Shaping a nanobody against an SbsA Ig-like domain

The starting design was a nanobody of 115 residues, modelled with all three of its binding loops against the SbsA Ig-like domain-containing protein of a Poribacteria bacterium. The structures and changes in binding described here all came from computation, not from laboratory measurement.

The target sequence, possibly one domain of the protein, was: MVPPDHTSPEITGGTVFDGEEDVDPEVINGGGVIEITFSEEVSGNIALQTEGGDDVGWIGKVEGTKGTLELVKGKEIGNETTYVIKGRVADAAGNKTDVSITFTTKGKE

The starting nanobody, numbered sequentially rather than by an antibody scheme, was: QVQLQESGGGLVQAGGSLRLSCAVSGITSSDYRDYWYRQAPGKQRELVAIIFSSGFLFYADSAKGRFTISRDNTKNTVYLQMDNLKPEDTAVYYCNARTPRGSYWGQGTQVTVSS

The predicted pose of the binder on its target:
């Protein structure tokens, strides 16, 4: 019997670091995309939320080894605000990983 | 520990090109970003470009269409190709690497664009 795949997907990088402070909202909004990379191909969903759990409204997609959140006009992130990238992804074997990446934007100027 | 060394600056005529290099050593994290900044005399330091570990790129408006950031992972070197240079591009150019553990700066390289 072949052992089942017990290895859950891992987050290997992205546009922001978990726990990152002083993130420049002009870079994030100007780039218009937040990316997350995973250790393997995944499916699932991600969303950009406020710290309180309200959806900011960026469009989330999970394809291949990447998750992306794309800016929607009028939904720009602001200064001195904490955001959370929330989601759940799974590999083809059904091993799951909850995505929870928190970052805080810098003050104006 | 972590060291960044810029090179490739100099004096160039308007309309010309320069390629800046930033040799990076001592970074052990696979999840890091490289930045180019510049600072002209009497002005605040401004962001020029970013290359993320994923390969995603960001350019400031002043750089779009003229400057290209790239990285050679085999040499641990980040480049800034600057084309169609203008006198207003005159500045000290700094590279910066950010990791989850910290932010590290080079000493800067002077670029002077004469009319």
């Amino acid at each position: 019997m072949v052992p089942p795949d017990h290895t859950s997907p891992e987050i290997t990088g992205g546009t922001v670091f978990d726990g990152e402070e002083d993130v420049d909202p002009e870079v994030i909004n100007g780039g218009g995309v937040i990316e997350i990379t995973f250790s393997e191909e995944v499916s699932g969903n991600i969303a950009l939320q406020t710290e309180g759990g309200d959806d900011v409204g960026w469009i989330g997609k999970v394809e291949g080894t990447k998750g992306t959140l794309e800016l929607v006009k009028g939904k720009e992130i602001g200064n001195e605000t904490t955001y959370v990238i929330k989601g759940r992804v799974a590999d083809a074997a059904g091993n799951k990983t909850d995505v929870s990446i928190t970052f805080t934007t810098k003050g104006k100027e | 520990q972590v060291q960044l060394q810029e090179s490739g600056g100099g004096l160039v005529q308007a309309g010309g090109s320069l390629r800046l290099s930033c040799a990076v050593s001592g970074i052990t994290s696979s999840d890091y970003r490289d930045y180019w900044y510049r600072q002209a005399p009497g002005k605040q330091r401004e962001l020029v470009a970013i290359i993320f570990s994923s390969g995603f790129l960001f350019y400031a408006d002043s750089a779009k269409g003229r400057f290209t950031i790239s990285r050679d992972n085999t040499k641990n070197t980040v480049y800034l190709q600057m084309d169609n240079l203008k006198p207003e591009d005159t500045a000290v150019y700094y590279c910066n690497a950010r990791t989850p553990r910290g932010s590290y700066w080079g000493q800067g390289t002077q670029v002077t664009v004469s009319s």

In CDR1, the nanobody's D31 lay against target G13 and F17, while its R33 reached the target loop carrying T15, F17 and E20. P100 of CDR3 also rested on F17. In CDR2, F52 covered target T15 and S54 hydrogen-bonded to E35 on a strand, while I50, F56 and F58 lay around a target helix containing V27, G30 and G31. Each round made one substitution in the working design, the best up to that point, and was compared with it.

Round 1 tried P100L, replacing the CDR3 proline that rested on target F17. The variant ranked lower and was dropped. It had no reliable pose from which to read contacts, but proline restricts the backbone, and leucine may have left the loop less well shaped.

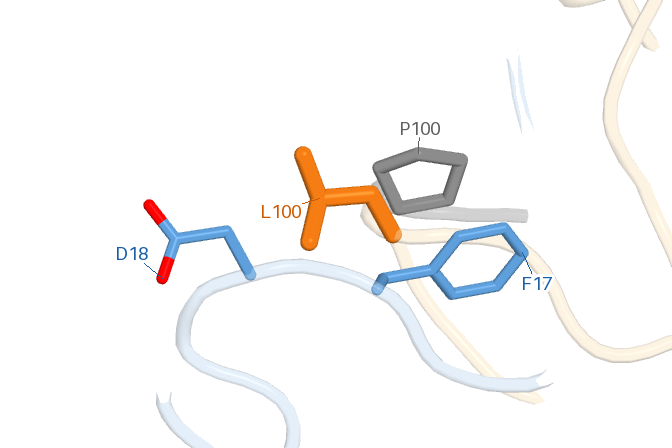
P100L near target F17 and D18, with the old side chain in gray, the new one in orange and target residues in blue. The close-ups each come from a single predicted structure, whose polar contacts are dashed; a bond that most other predictions lack is treated as absent in the text.

Round 2 made F52T, at the CDR2 ring covering target T15. The predicted effect was negative, and F52 stayed. Here too the complex could not be placed with confidence. Threonine probably offered too little surface to stand in for the ring.

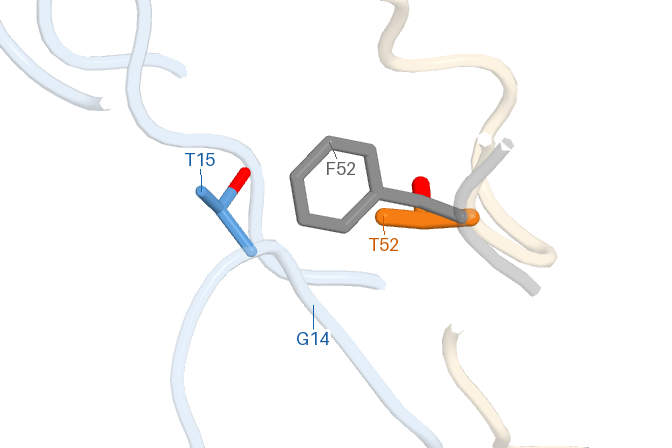
F52T beside target G14 and T15.

In round 3, F56L replaced the CDR2 phenylalanine lying against target G31 and E35. This ranked higher and became the working design. The leucine only grazed target T15, V33 and E35, so closer packing did not explain the gain. A smaller hydrophobic group may have let the loop settle more comfortably.

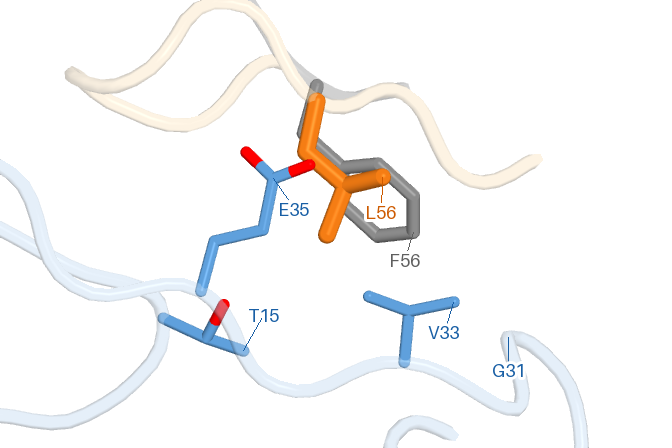
F56L with target T15, G31, V33 and E35.

Round 4 tested F58T, where the CDR2 ring sat on V27 and G30 of the target helix. The variant ranked far lower and was set aside. Threonine made only faint contact with V27 and G31. Glycines leave a helix surface open for a flat ring to lie on, and a short side chain probably could not cover it.

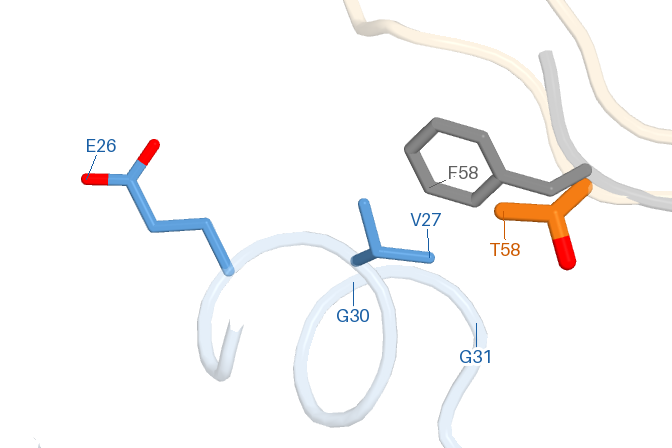
F58T facing target E26, V27, G30 and G31.

D31A, in round 5, changed the CDR1 aspartate that leaned on target G13 and F17. It was expected to hurt binding, so D31 remained. Alanine just brushed T12, G13 and F17. The aspartate had no salt bridge to the target, which suggested that its reach, or its influence on the loop, was what had been lost.

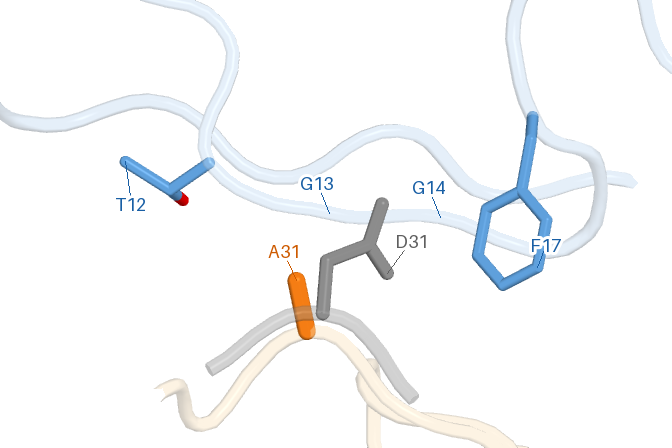
D31A near target T12, G13, G14 and F17.

Round 6 brought R98K to CDR3, where the arginine had scarcely reached target F17. The predicted effect was positive, and the substitution joined F56L in the working design. Lysine packed against F17 and formed a salt bridge with target E20. Since both residues are positive, the gain probably came from placement, with the slimmer lysine laying its carbon chain along the ring and its amine by the acid.

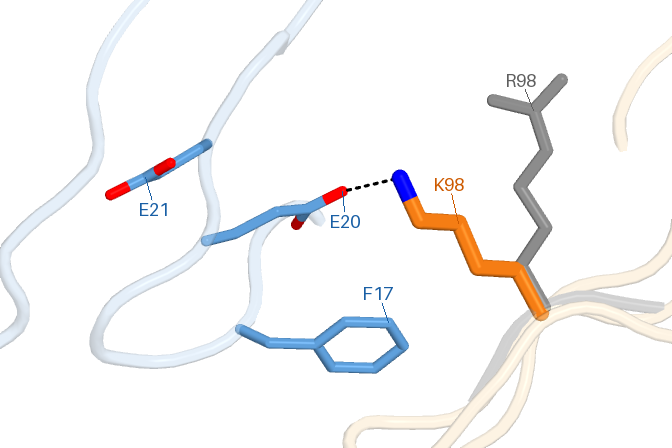
R98K with target F17, E20 and E21.

Round 7 returned to the ring over target V27 and G30 with F58V. It ranked much lower, and F58 was kept. Valine made only glancing contact with V27 and G31. The working design had by then acquired further CDR2 contacts, and these were lost: the S53 hydrogen bond to the target G14 backbone, S54 packing on E35, and the S54 backbone hydrogen bond to target K66. Making a short side chain nonpolar was apparently not enough.

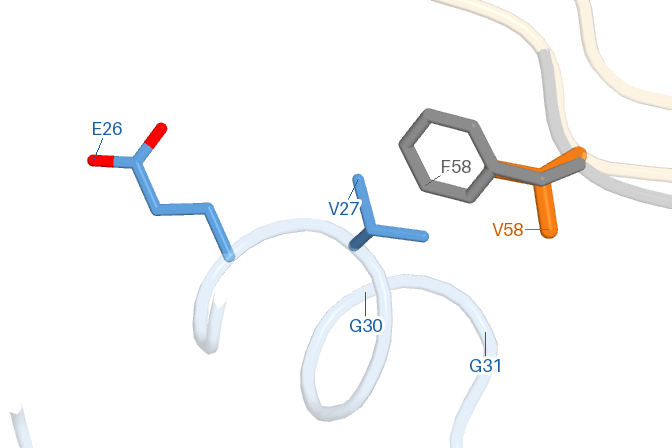
F58V opposite target E26, V27, G30 and G31.

In round 8, F58Y added a hydroxyl to that ring on target V27 and G30. The ranking was essentially unchanged, and the working design stood. Tyrosine kept both helix contacts, although the nanobody's S54 lost its backbone bond to target K66. The ring seemed to be what counted, with no net benefit from the hydroxyl.

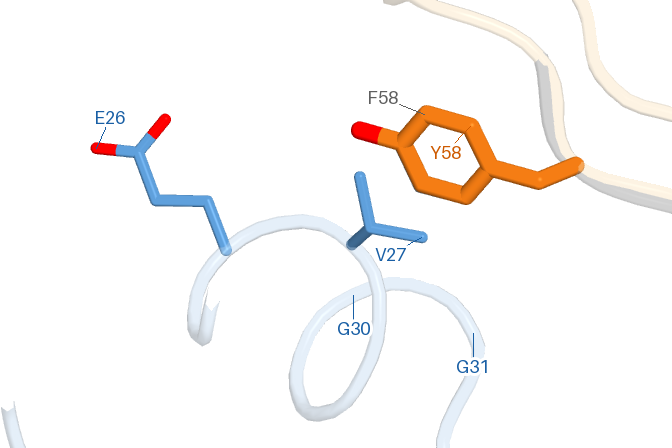
F58Y alongside target E26, V27, G30 and G31.

Round 9 tried F58L, again at the contact with target V27 and G30. The predicted effect was strongly negative, and leucine was not adopted. It packed on G31 instead, while the nanobody's I50 came away from V27, S53 lost its bond to G14, and S54 stopped packing on E35. Across these variants only aromatic residues held the original patch, suggesting that a broad, flat face helped seat the whole of CDR2.

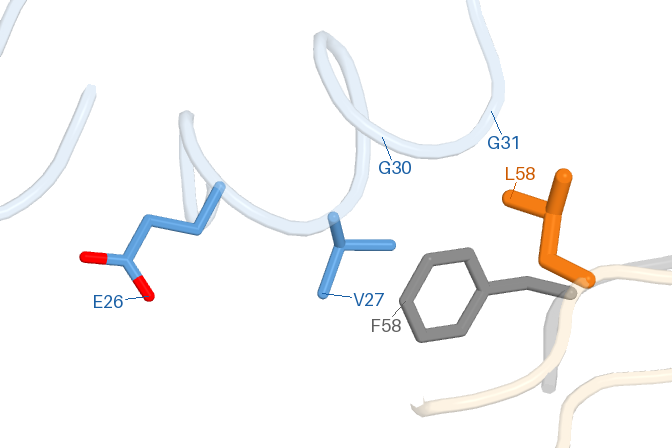
F58L with target E26, V27, G30 and G31.

Round 10 moved to CDR1 with R33Y. The arginine had hydrogen-bonded to the target T15 backbone, packed on F17 and formed a salt bridge with E20. The substitution was expected to hurt considerably and was discarded. Yet tyrosine packed along target G14 through F17 and hydrogen-bonded to the backbone of T15, V16 and F17, while the nanobody's S54 gained packing on G14 and K98 on E20. Against that, the R33 salt bridge was gone, D31 left G13 and F17, and S54 no longer packed on E35. The contacts did not clearly explain so large a drop.

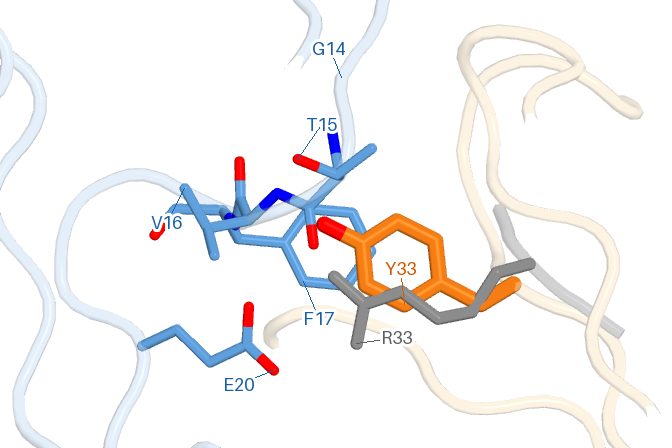
R33Y beside target G14, T15, V16, F17 and E20.

I50W followed in round 11, at the CDR2 isoleucine touching target V27. This variant ranked far below the working design, which kept I50. No dependable pose emerged. Tryptophan may simply have been too bulky for the space beside the helix.

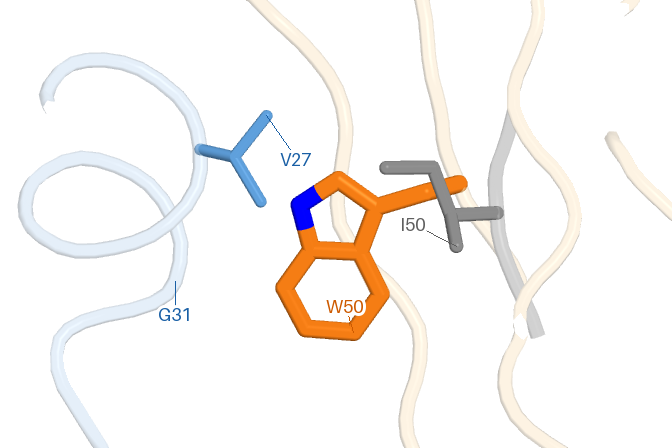
I50W near target V27 and G31.

Round 12 tested R33N, replacing the arginine that engaged target T15, F17 and E20. The predicted effect was about neutral, so R33 stayed. Asparagine hydrogen-bonded to the backbone of G14 and T15. The nanobody's K98 gained packing on E20 and a hydrogen bond to the E21 backbone, while D31 lost G13 and F17. The R33 salt bridge thus looked dispensable, perhaps because a small polar residue could bind the backbone while K98 attended to the acidic loop.

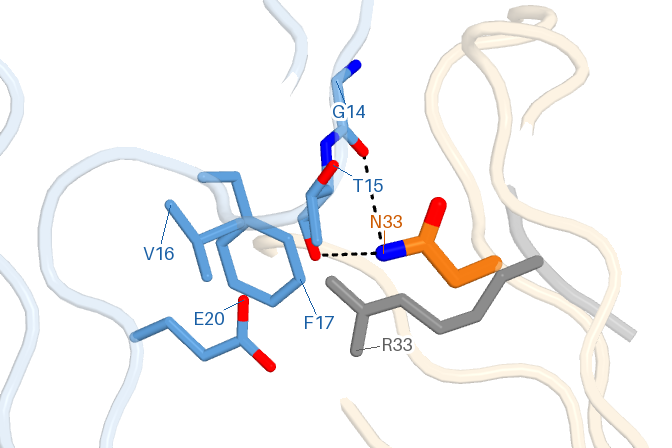
R33N with target G14, T15, V16, F17 and E20.

In round 13, I50L rearranged the side chain that met target V27. It ranked lower and was not retained. Leucine still packed on V27, but the nanobody's S53 lost its bond to G14, and S54 lost both its packing on E35 and its bond to K66. Moving the branch point may have shifted CDR2, which, like the tryptophan result, suggested a position with little tolerance for a different shape.

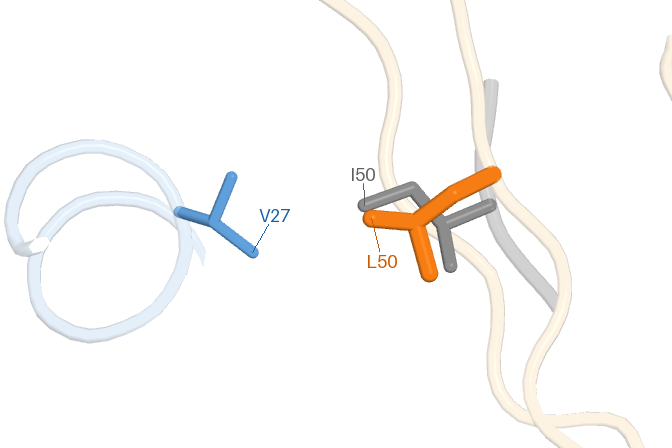
I50L facing target V27.

Round 14 made R33M, at the arginine contacting the target T15 backbone, F17 and E20. A large negative effect was predicted, and the arginine remained. Methionine merely packed on T15, with no hydrogen bond. The nanobody's D31 again left G13 and F17, and S54 lost its bond to K66. Asparagine had shed the charge and the D31 contacts at no clear cost, and tyrosine had ranked poorly despite its hydrogen bonds. The likeliest reading was that this site preferred a strongly polar group to a largely hydrophobic one.

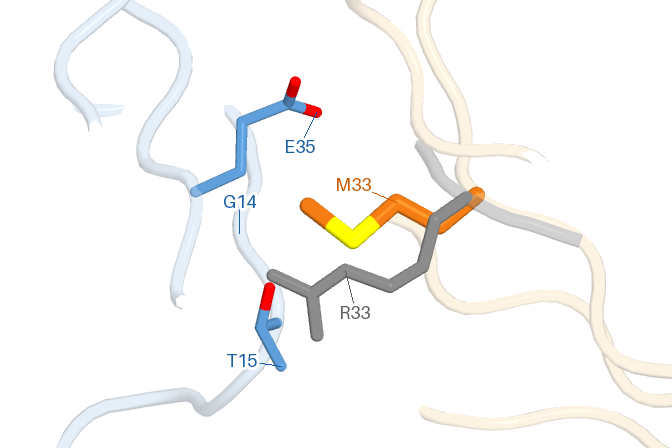
R33M with target G14, T15 and E35, the old binder laid onto the new pose.

Round 15 introduced S54E in CDR2. The serine had packed against and hydrogen-bonded to target E35, with its backbone bonding to K66. The variant ranked much lower and went no further. Glutamate lost those contacts and lay on target T37, and the nanobody's K98 stopped packing on F17. A longer, negative side chain was probably both crowded and repelled beside E35.

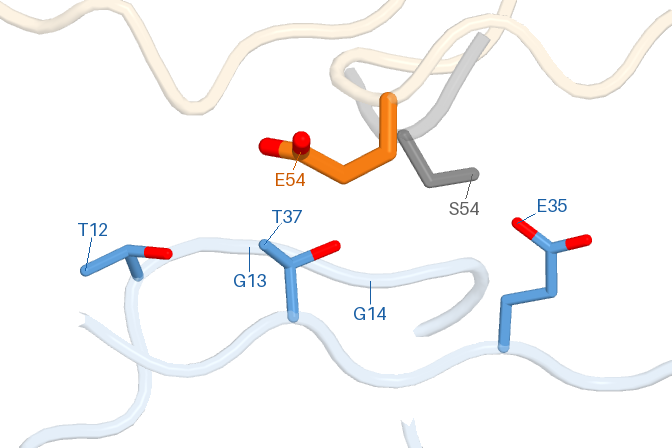
S54E near target T12, G13, G14, E35 and T37.

Y32E, in round 16, replaced a CDR1 tyrosine that only skimmed target F17. It was expected to help, and it entered the working design. Glutamate made no lasting contact with the target, so the contacts did not account for the gain. An indirect effect on the loop between the nanobody's D31 and R33 was one possibility.

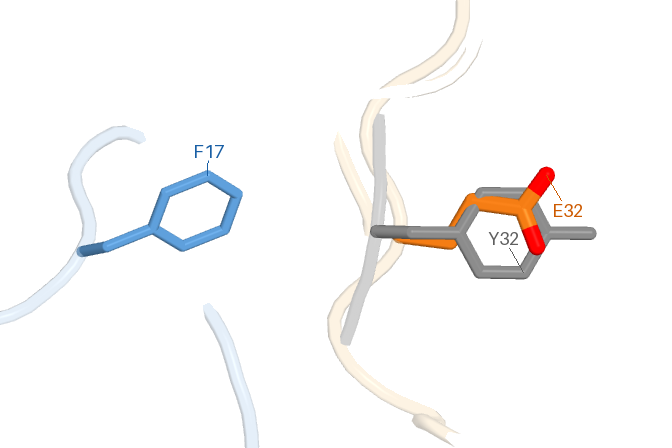
Y32E near target F17.

Round 17 tried L56M, where the CDR2 leucine had come to pack on target V33 and E35. Methionine ranked lower, and leucine was kept. The new side chain retained both contacts and added T15, but the nanobody's S53 lost its hydrogen bond to the G14 backbone. Leucine had now outranked both phenylalanine and methionine, which suggested that a compact, branched shape mattered more here than extra reach.

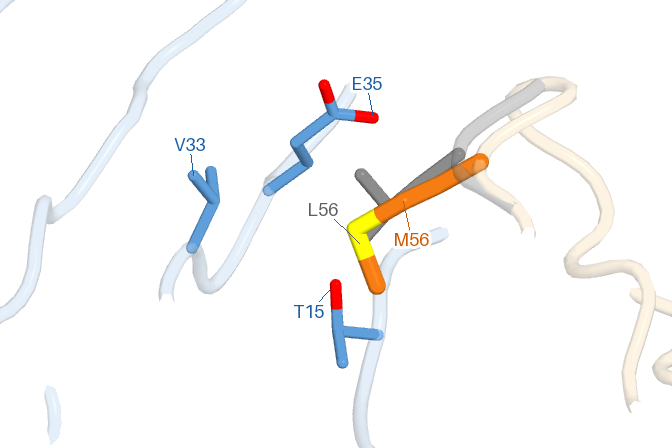
L56M with target T15, V33 and E35.

The best design overall was the one reached in round 16, Y32E+F56L+R98K. It ranked far higher than the starting nanobody, and its interface was predicted with confidence.

Its sequence was: QVQLQESGGGLVQAGGSLRLSCAVSGITSSDERDYWYRQAPGKQRELVAIIFSSGLLFYADSAKGRFTISRDNTKNTVYLQMDNLKPEDTAVYYCNAKTPRGSYWGQGTQVTVSS

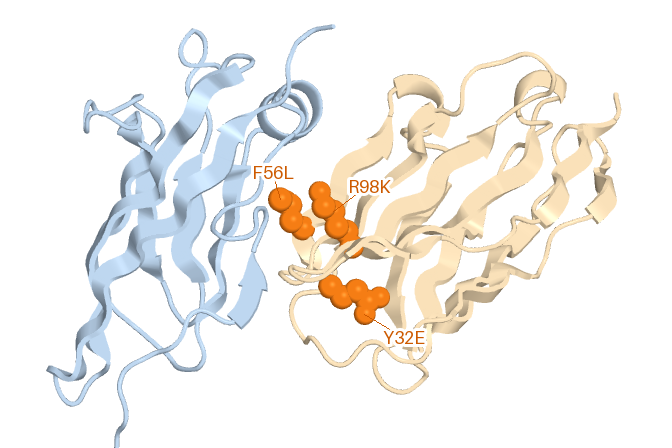
The whole final complex, with the target in pale blue, the nanobody in pale orange and the side chains that differ from the start as orange spheres.

On the target helix, the predictions favored an aromatic ring at nanobody position 58, either phenylalanine or tyrosine, over V27 and G30, with isoleucine at 50 against V27. Along the strands they favored leucine at 56 against V33 and E35, and a small serine at 54 bonding to E35 and K66. The neighboring S53 bond to the G14 backbone was never tested directly, but it disappeared in several lower-ranked variants.

At the target loop, they favored phenylalanine at nanobody position 52 over T15, arginine or asparagine at 33 bonding to the backbone, and lysine at 98 reaching both F17 and E20. The nanobody's D31 and P100 were best left against F17, and glutamate was preferred to tyrosine at 32, for reasons that remained unclear.

The predictions argued against nonaromatic residues at 58, a larger or differently branched residue at 50, threonine in place of the ring at 52, tyrosine or methionine at 33, and an acid at 54 facing target E35. Throughout, they favored side chains that fitted their own patch and left neighboring contacts in place over those that simply touched more of the target.